The target is 8-oxo-dGTP diphosphatase.

Target sequence: MCTKSSLLLVVACALLDQDNRVLLAERPQGKSLAGLWEFPGGKIEQGETPEASLIRELEEELGIYVQQNDLHPLTFASYSYETFHLLMPFYICRRYEGIPQGREGQNLQWVFISDFGQYSMPDADKPLVEVLKNFLL

Starting binder: DNEFMEFLELLEENGGYSNPEEAIYPFLLLKFSQFDSSRALKREYRLFLEDNREYLGENPEVKAIAKDVYRDVLRKVKRRERRRAQQ

Here is the predicted structure of the unmutated complex.
């Protein structure tokens, strides 16, 4: 049996506005995990760098355009599931073209980091919040 | 060899999540994201449904997760196919 990967690589971004609010996206009602709020991002595809993957995902999900030099690595999440491991490079981005819109039906909200406790987030994302909080406060 | 059912058994034994769906979603994302053509992905999804028919029938919420992940991955695979055809 050829095991291709026991590692899930995803990428995510803290997209920041002028007031250091962070863009969160809520999974829409009627879909699995409805009501959870996430950082924008997605699976790194074959042949992509994490930065290229994030640029693609931000355009697809939000309709914004970001250059690689405007993506700044902050940290990563490392989270074990029963039969695989999640590794999630996490970036800060302050410069982009366009106005974010939920092109996949998600609701968007700009949130101060101090208010994040009011938002339900996936367990795997929670360590990122602590690092981001220390960075912004 | 049913990797999904093996995963579910371990998930029940460990019981460490607020919601089991939070672990099932990334498992299926990993599983379905291995394919680089829409034809291969569609075949894999059909086989997944067949191999797990009884369980999914008894657990429609999990079937819904699989459908959501499949649709998300399929959309991205089709975009990659379009980009490759334009090179």
């Amino acid at each position: 049996m050829c095991t291709k990967s026991s590692l899930l690589l995803v990428v995510a971004c803290a997209l920041l506005d002028q007031d250091n609010r962070v863009l969160l996206a809520e999974r829409p009602q009627g879909k699995s995990l409805a009501g959870l709020w996430e950082f924008p991002g997605g699976k790194i595809e074959q042949g992509e760098t994490p930065e290229a993957s994030l640029i693609r995902e931000l355009e697809e999900e939000l309709g914004i355009y970001v250059q690689q030099n405007d993506l700044h690595p902050l940290t990563f999440a490392s989270y074990s599931y029963e039969t695989f491991h999640l590794l999630m490079p996490f970036y800060i981005c302050r410069r982009y073209e366009g106005i974010p819109q939920g092109r996949e039906g998600q609701n968007l909200q700009w949130v101060f980091i101090s208010d994040f406790g009011q938002y339900s987030m996936p367990d795997a994302d929670k360590p990122l919040v602590e690092v981001l909080k220390n960075f912004l406060l | 060899d049913n990797e999904f059912m093996e995963f579910l058994e371990l998930l029940e034994e460990n019981g460490g999540y607020s919601n089991p769906e939070e672990a099932i979603y990334p498992f299926l994302l990993l599983k379905f994201s291995q394919f680089d053509s829409s034809r291969a992905l569609k075949r894999e999804y059909r086989l997944f449904l067949e191999d797990n028919r009884e369980y999914l029938g008894e657990n429609p919420e999990v079937k819904a997760i699989a459908k959501d992940v499949y649709r998300d991955v399929l959309r991205k695979v089709k975009r990659r196919e379009r980009r490759r055809a334009q090179q």

All structures and binding changes here are a computational model's predictions, not experimental observations.

## Variant 1: Arg75→His

Against the parent (the best design so far, here the starting binder), Arg75→His is predicted to leave binding about the same. Arg75, in the binder's fourth helix, forms a salt bridge with target loop residue Glu104. The shorter, mostly neutral His finds no lasting partner, so that bridge seems to contribute little. The parent keeps Arg.

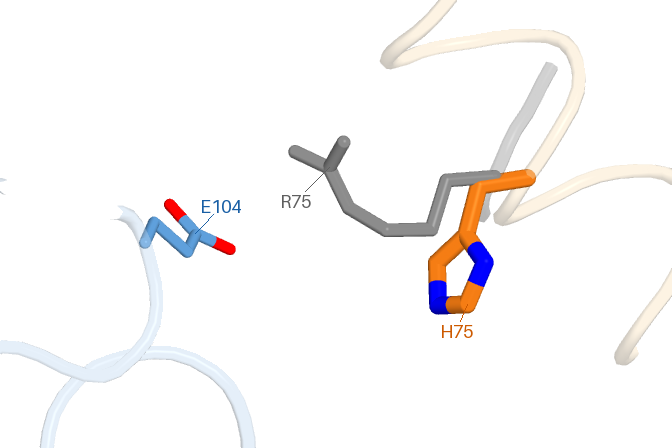
Arg75→His near target Glu104, with the old side chain in gray, the new one in orange and target residues in blue. In every panel, a dashed line is a polar contact in that particular model; the text counts only contacts that most of the models share.

## Variant 2: Leu30→Lys

Versus the parent, Leu30→Lys binds better in the model. Leu30, in the binder's second helix, rests against target Leu8 and Phe84. Lys keeps both contacts, extends to target Ser6 and Leu7, and hydrogen-bonds to Ser6. It probably suits this spot because its long hydrocarbon stem can stand in for Leu while its amine reaches a polar partner.

Nearby, binder Leu29 loses its contacts with target Leu8 and Lys43, and in the fourth helix binder Lys76 gains a salt bridge to target Glu60. This variant becomes the parent.

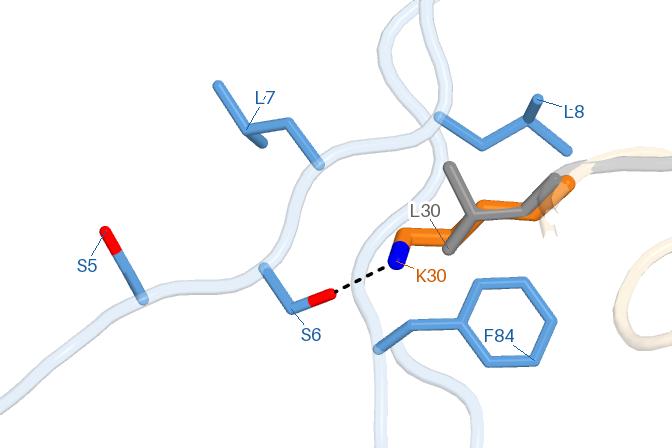
Leu30→Lys with target Ser5, Ser6, Leu7, Leu8 and Phe84.

## Variant 3: Leu29→Phe

Under Leu29→Phe, predicted affinity for the target goes down sharply. In this parent, Leu29 of the second helix has no persistent contact with the target, and with Phe the model cannot settle on a bound arrangement. The larger ring may be hard to accommodate here, but there are no reliable new contacts to check that against. Leu stays.

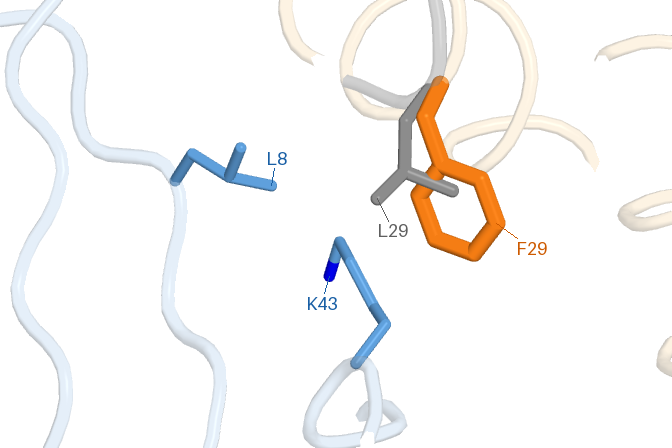
Leu29→Phe near target Leu8 and Lys43, with the variant overlaid on the parent's pose.

## Variant 4: Lys76→Arg

Per the model, Lys76→Arg probably lowers affinity for the target. From the binder's fourth helix, Lys76 bridges to Glu57 and Glu60 on a target helix, despite the like charge of target Arg56 close by. Arg holds on to Glu57 but loses Glu60, and binder Asp68 no longer sits snugly against target Ser32. The charge is unchanged, so the likely issue is geometry: the compact amine of Lys may fit between the glutamates better than a broad guanidinium group. The swap is dropped.

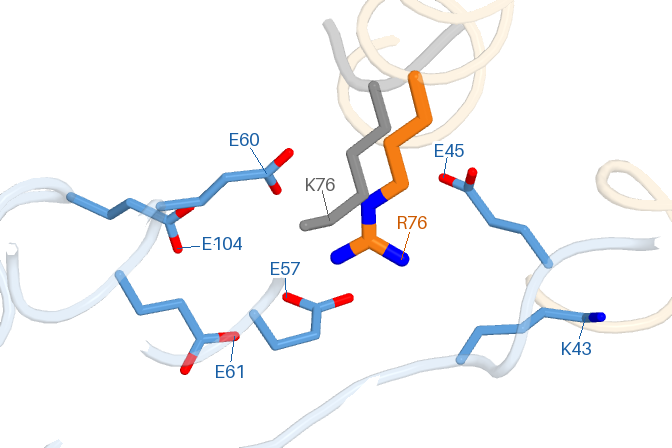
Lys76→Arg with surrounding target residues, including Glu57, Glu60 and Glu61.

## Variant 5: Tyr25→His

Tyr25→His is expected to make a binder about as good as the parent. Tyr25, in the second helix, lies against target Arg27 and Leu33 and hydrogen-bonds to Arg27. His retains only the Leu33 contact. A smaller ring apparently does enough here, and the Arg27 interaction looks dispensable. With nothing gained, Tyr stays.

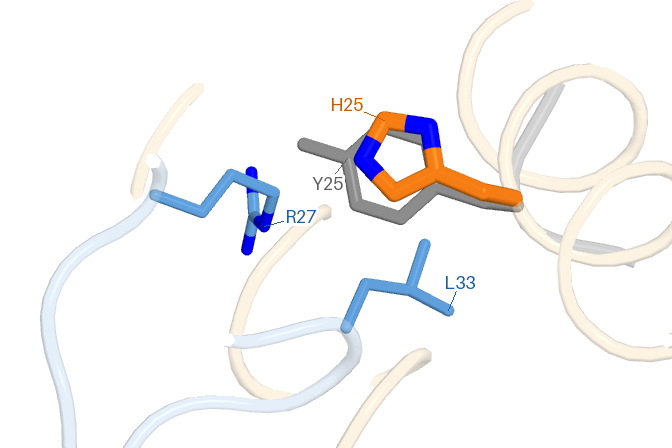
Tyr25→His beside target Arg27 and Leu33.

## Variant 6: Asp72→Ser

Compared with the parent, Asp72→Ser is predicted to bind about equally well. Ser gives up the salt bridge from this fourth-helix position to target Lys31 and makes nothing in its place. Binder Arg75 also ceases to sit near Lys31, so lost attraction and relieved repulsion may roughly cancel. The parent is unchanged.

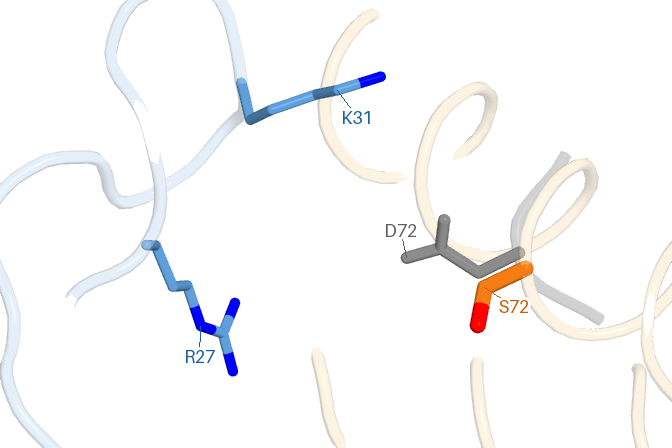
Asp72→Ser near target Arg27 and Lys31.

## Variant 7: Glu22→Arg/Phe27→Gly

With Glu22→Arg/Phe27→Gly, computed affinity falls steeply. Both positions are in the binder's second helix. In the parent, Glu22 touches target Leu36 and hydrogen-bonds to the backbone of target Asp123, while Phe27 leans on target Phe84. The variant has no dependable docked structure.

Arg reverses the charge and cannot accept a backbone hydrogen bond as Glu does. Gly removes an aromatic contact and tends to destabilize helices. Either swap could be responsible, and neither is kept.

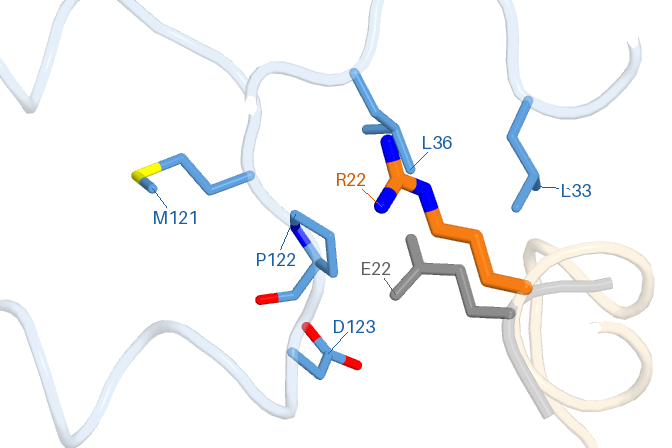
Glu22→Arg near target Leu33, Leu36, Pro122 and Asp123, with the variant overlaid on the parent's pose.

## Variant 8: Ser33→Asn

The model suggests that Ser33→Asn lowers affinity. Binder Ser33, in the second helix, touches target Lys43, and so does Asn, so the contacts don't explain the loss. The extra bulk of Asn or its modest helix propensity might matter, but that is a guess. Ser stays.

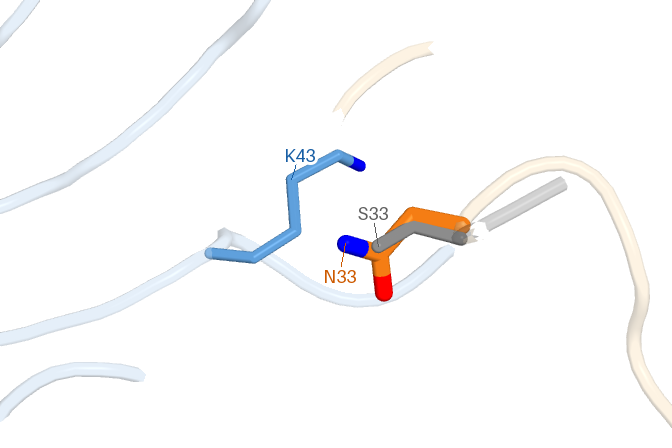
Ser33→Asn beside target Lys43.

## Variant 9: Pro26→Met

Pro26→Met is predicted to give a better binder than the parent. Pro26, in the second helix, meets target Tyr81 and Phe84. Met keeps those and also reaches Leu8 and Leu86, all strand residues of the target. A longer, flexible nonpolar side chain plausibly fills this hydrophobic patch more completely, and replacing Pro also restores a backbone NH to the helix.

Binder Ser18 picks up a hydrogen bond to target Asp123, and binder Glu22 settles against target Pro122 and Asp123. Met26 is carried forward with Lys30.

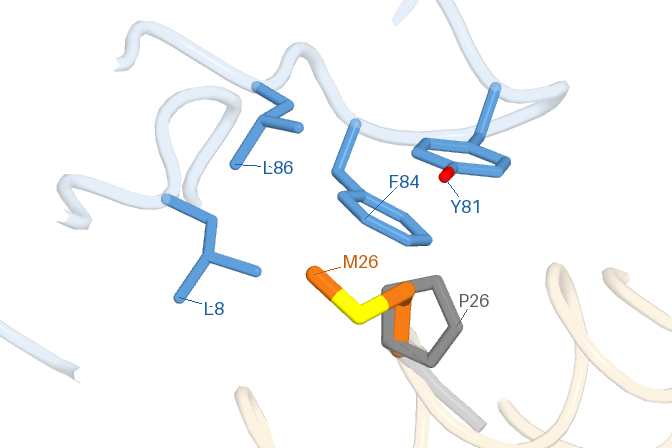
Pro26→Met among target Leu8, Tyr81, Phe84 and Leu86.

## Variant 10: Lys30→Ala

Versus the parent, Lys30→Ala binds worse in the model. Lys30 here spans target Ser6, Leu8 and Phe84, whereas Ala reaches only Leu8. Taken with the earlier Leu comparison, this suggests that position 30 needs enough length to cover Phe84 and benefits from extending to Ser6. Lys stays.

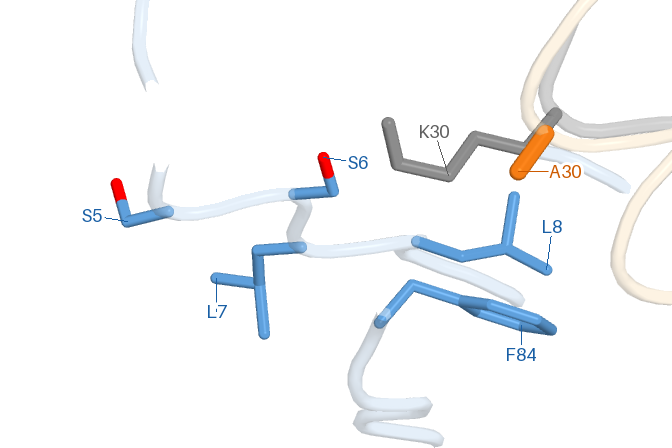
Lys30→Ala with target Ser5, Ser6, Leu7, Leu8 and Phe84.

## Variant 11: Tyr17→Asn/Arg83→Lys

Under Tyr17→Asn/Arg83→Lys, predicted affinity holds roughly steady. Tyr17, in the loop after the binder's first helix, lies across target Tyr79, Tyr81 and Glu82 and hydrogen-bonds to Glu82. Arg83, in the fourth helix, bridges to target Glu45 and Glu60 but also presses against the like-charged target Arg56.

Neither replacement keeps a stable contact, while binder Arg79 trades its bridge to target Glu104 for one to Glu59. The original residues may matter less than their contacts suggest, though offsetting effects cannot be excluded. Neither swap is kept.

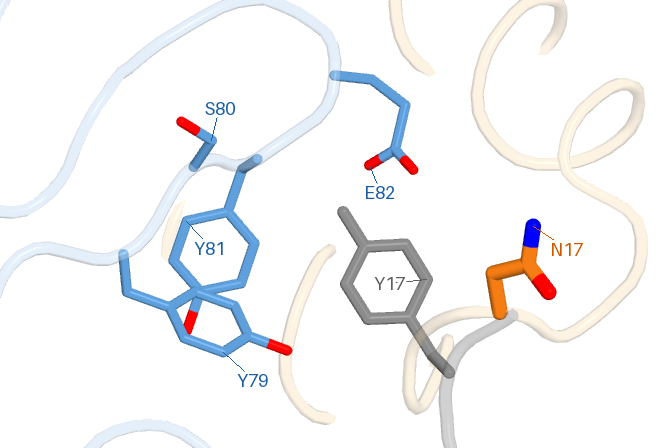
Tyr17→Asn near target Tyr79, Ser80, Tyr81 and Glu82.

## Variant 12: Glu6→Asp/Ala23→Glu

Per the model, Glu6→Asp/Ala23→Glu probably does little to affinity. Glu6, in the first helix, only grazes target Thr3, and Asp has no regular partner. In the second helix, Glu23 keeps the contact Ala made with target Tyr81 and adds a hydrogen bond to the backbone of target Glu82, but brings its charge close to that acid.

Around them, binder Glu21 and Glu22 gain hydrogen bonds, while binder Phe7 loses target Phe84 and binder Tyr17 loses its bond to Glu82. The gains and losses seem to balance, and the parent stands.

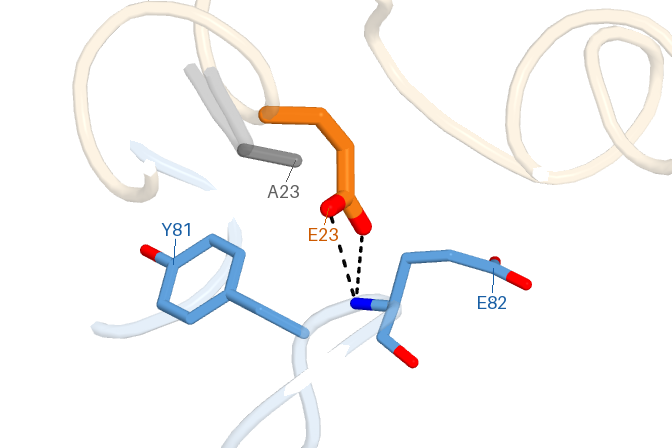
Ala23→Glu beside target Tyr81 and Glu82.

## Variant 13: Tyr17→Lys/Gln34→Glu

Against the parent, Tyr17→Lys/Gln34→Glu is predicted to produce a better binder. Lys17 gives up the Tyr contacts with target Tyr79, Tyr81 and Glu82, and only brushes Tyr79 and Asp123. Position 34, in the second helix, has no sustained target contact as either Gln or Glu. Binder Glu21 now rests on target Leu33 and hydrogen-bonds to its backbone, while binder Ser18 loses its bond to Asp123 and binder Ile65 leaves target Ser32.

The swapped residues' own contacts don't account for the gain. Lys17 near target Asp123, and Glu34 on the helix that passes target Lys43, could improve the longer-range electrostatics, but neither swap is tested alone. Both enter the new parent.

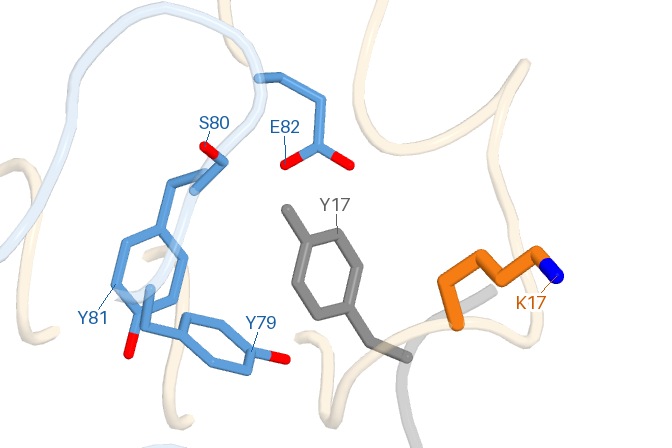
Tyr17→Lys near target Tyr79, Ser80, Tyr81 and Glu82.

## Variant 14: Glu21→Asp

Versus the parent, Glu21→Asp is computed to bind about as well. The shorter Asp, early in the second helix, loses the backbone hydrogen bond to target Leu33 and only skims that residue. Binder Glu22 shifts toward target Leu33 and Leu36, giving up its packing with Asp123 and its bond to the Ala124 backbone. This rearrangement may compensate, and the Glu21 bond does not look essential. Glu stays.

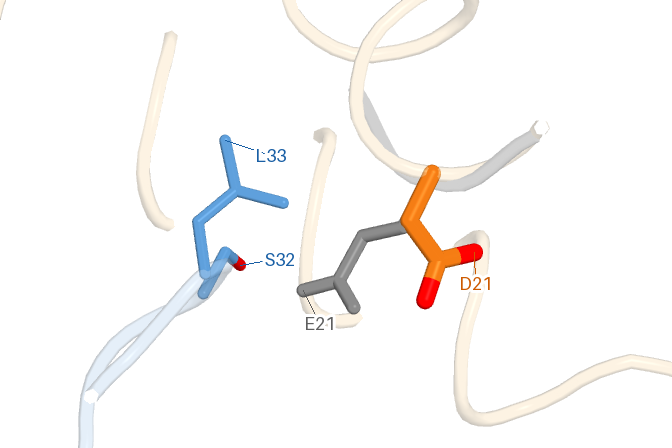
Glu21→Asp beside target Ser32 and Leu33.

## Variant 15: Glu21→Asp/Ala64→Lys

With Glu21→Asp/Ala64→Lys, expected affinity stays about level. Asp21 again loosens its hold on target Leu33. In the fourth helix, Ala64 has only a glancing contact with target Ser32, whereas Lys lies along target Lys31 and hydrogen-bonds to the Gly30 backbone.

Since Asp21 alone is neutral, Lys64 seems to add little. A bond on an exposed loop may not repay the cost of pinning down a flexible side chain. Neither swap is carried forward.

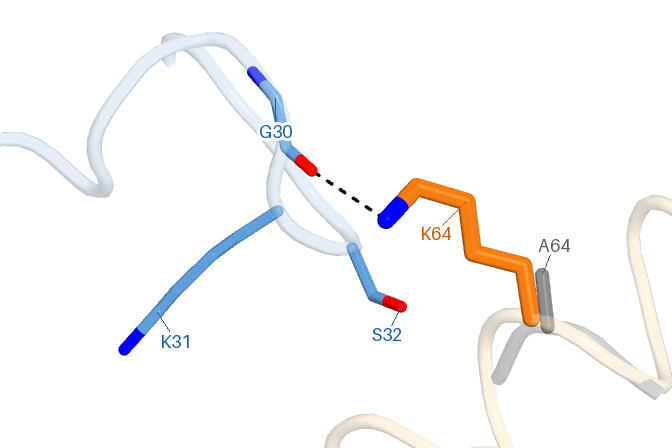
Ala64→Lys with target Gly30, Lys31 and Ser32.

## Variant 16: Asp72→Glu

The model indicates that Asp72→Glu probably leaves affinity much as it is. The longer acid switches its salt bridge from target Lys31 to target Arg27, and binder Asp68 gains a contact with Lys31. Ser is also neutral here, so position 72 appears tolerant of which bridge it makes, or whether it makes one. Asp stays.

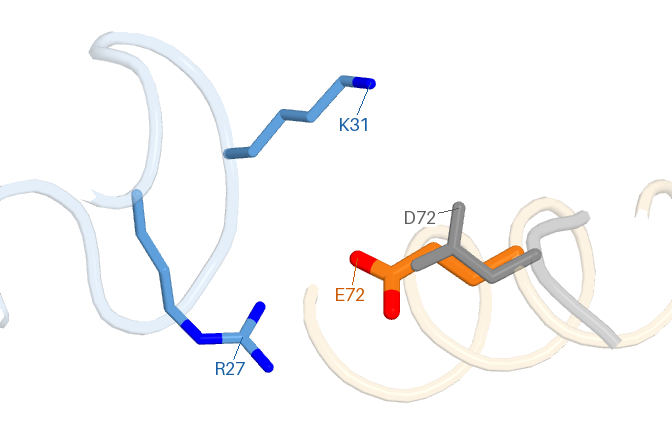
Asp72→Glu with target Arg27 and Lys31.

## Variant 17: Leu29→Phe

Against the current parent, Leu29→Phe is predicted to leave binding essentially unchanged. Leu29 makes only faint contact with target Leu8. Phe sits against both Leu8 and target Lys43, but binder Met26 loses Leu8, so the ring may simply take over a contact that was already there.

The same swap causes a large predicted loss in variant 3, before Met26, Lys17 and Glu34 are present. Its effect evidently depends on the background, though which difference matters is unresolved. Leu stays.

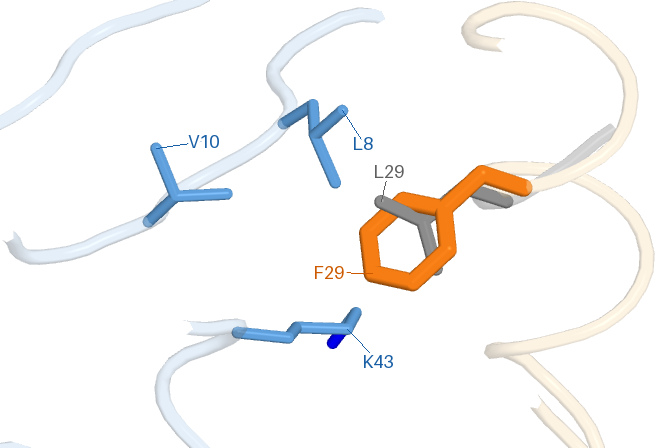
Leu29→Phe with target Leu8, Val10 and Lys43.

## The final design

The best design overall is variant 13, which carries Tyr17→Lys/Pro26→Met/Leu30→Lys/Gln34→Glu. It is predicted to bind far better than the starting binder, and the model is confident in its interface.

Final binder: DNEFMEFLELLEENGGKSNPEEAIYMFLLKKFSEFDSSRALKREYRLFLEDNREYLGENPEVKAIAKDVYRDVLRKVKRRERRRAQQ

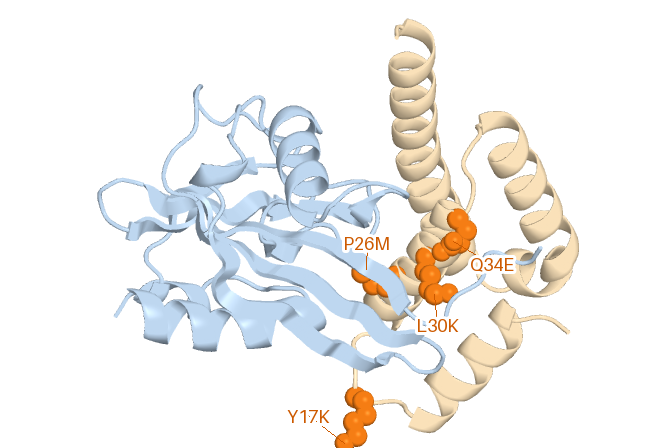
The final complex, with the target in pale blue, the binder in pale orange and the side chains that differ from the start as orange spheres.

## What this target wants

The predictions favor good coverage of the target's hydrophobic patch around Leu8, Tyr81 and Phe84, mainly from the binder's second helix. Binder position 26 does best with a long, flexible nonpolar side chain such as Met. Position 30 does best with Lys, whose stem covers Leu8 and Phe84 while its tip reaches the target's Ser5–Ser6 loop. Binder Phe7, Ala23 and Phe27 complete this surface, and binder Glu22 bonds to the backbone of target Asp123 and Ala124.

The binder's fourth helix supplies positive charge for target Glu45, Glu57 and Glu60, with Lys preferred over Arg at position 76. Lys17 and Glu34 are favored as a pair, for reasons the contacts leave unclear. Binder positions 21, 25, 64, 72 and 75 tolerate the swaps tried, and adding or rearranging polar contacts there brings no predicted gain.

The model argues against shortening binder position 30 to Ala, putting Asn at 33, or combining Arg22 with Gly27. Phe at 29 is neutral at best and very costly in one background, so a swap needs rechecking whenever the parent changes.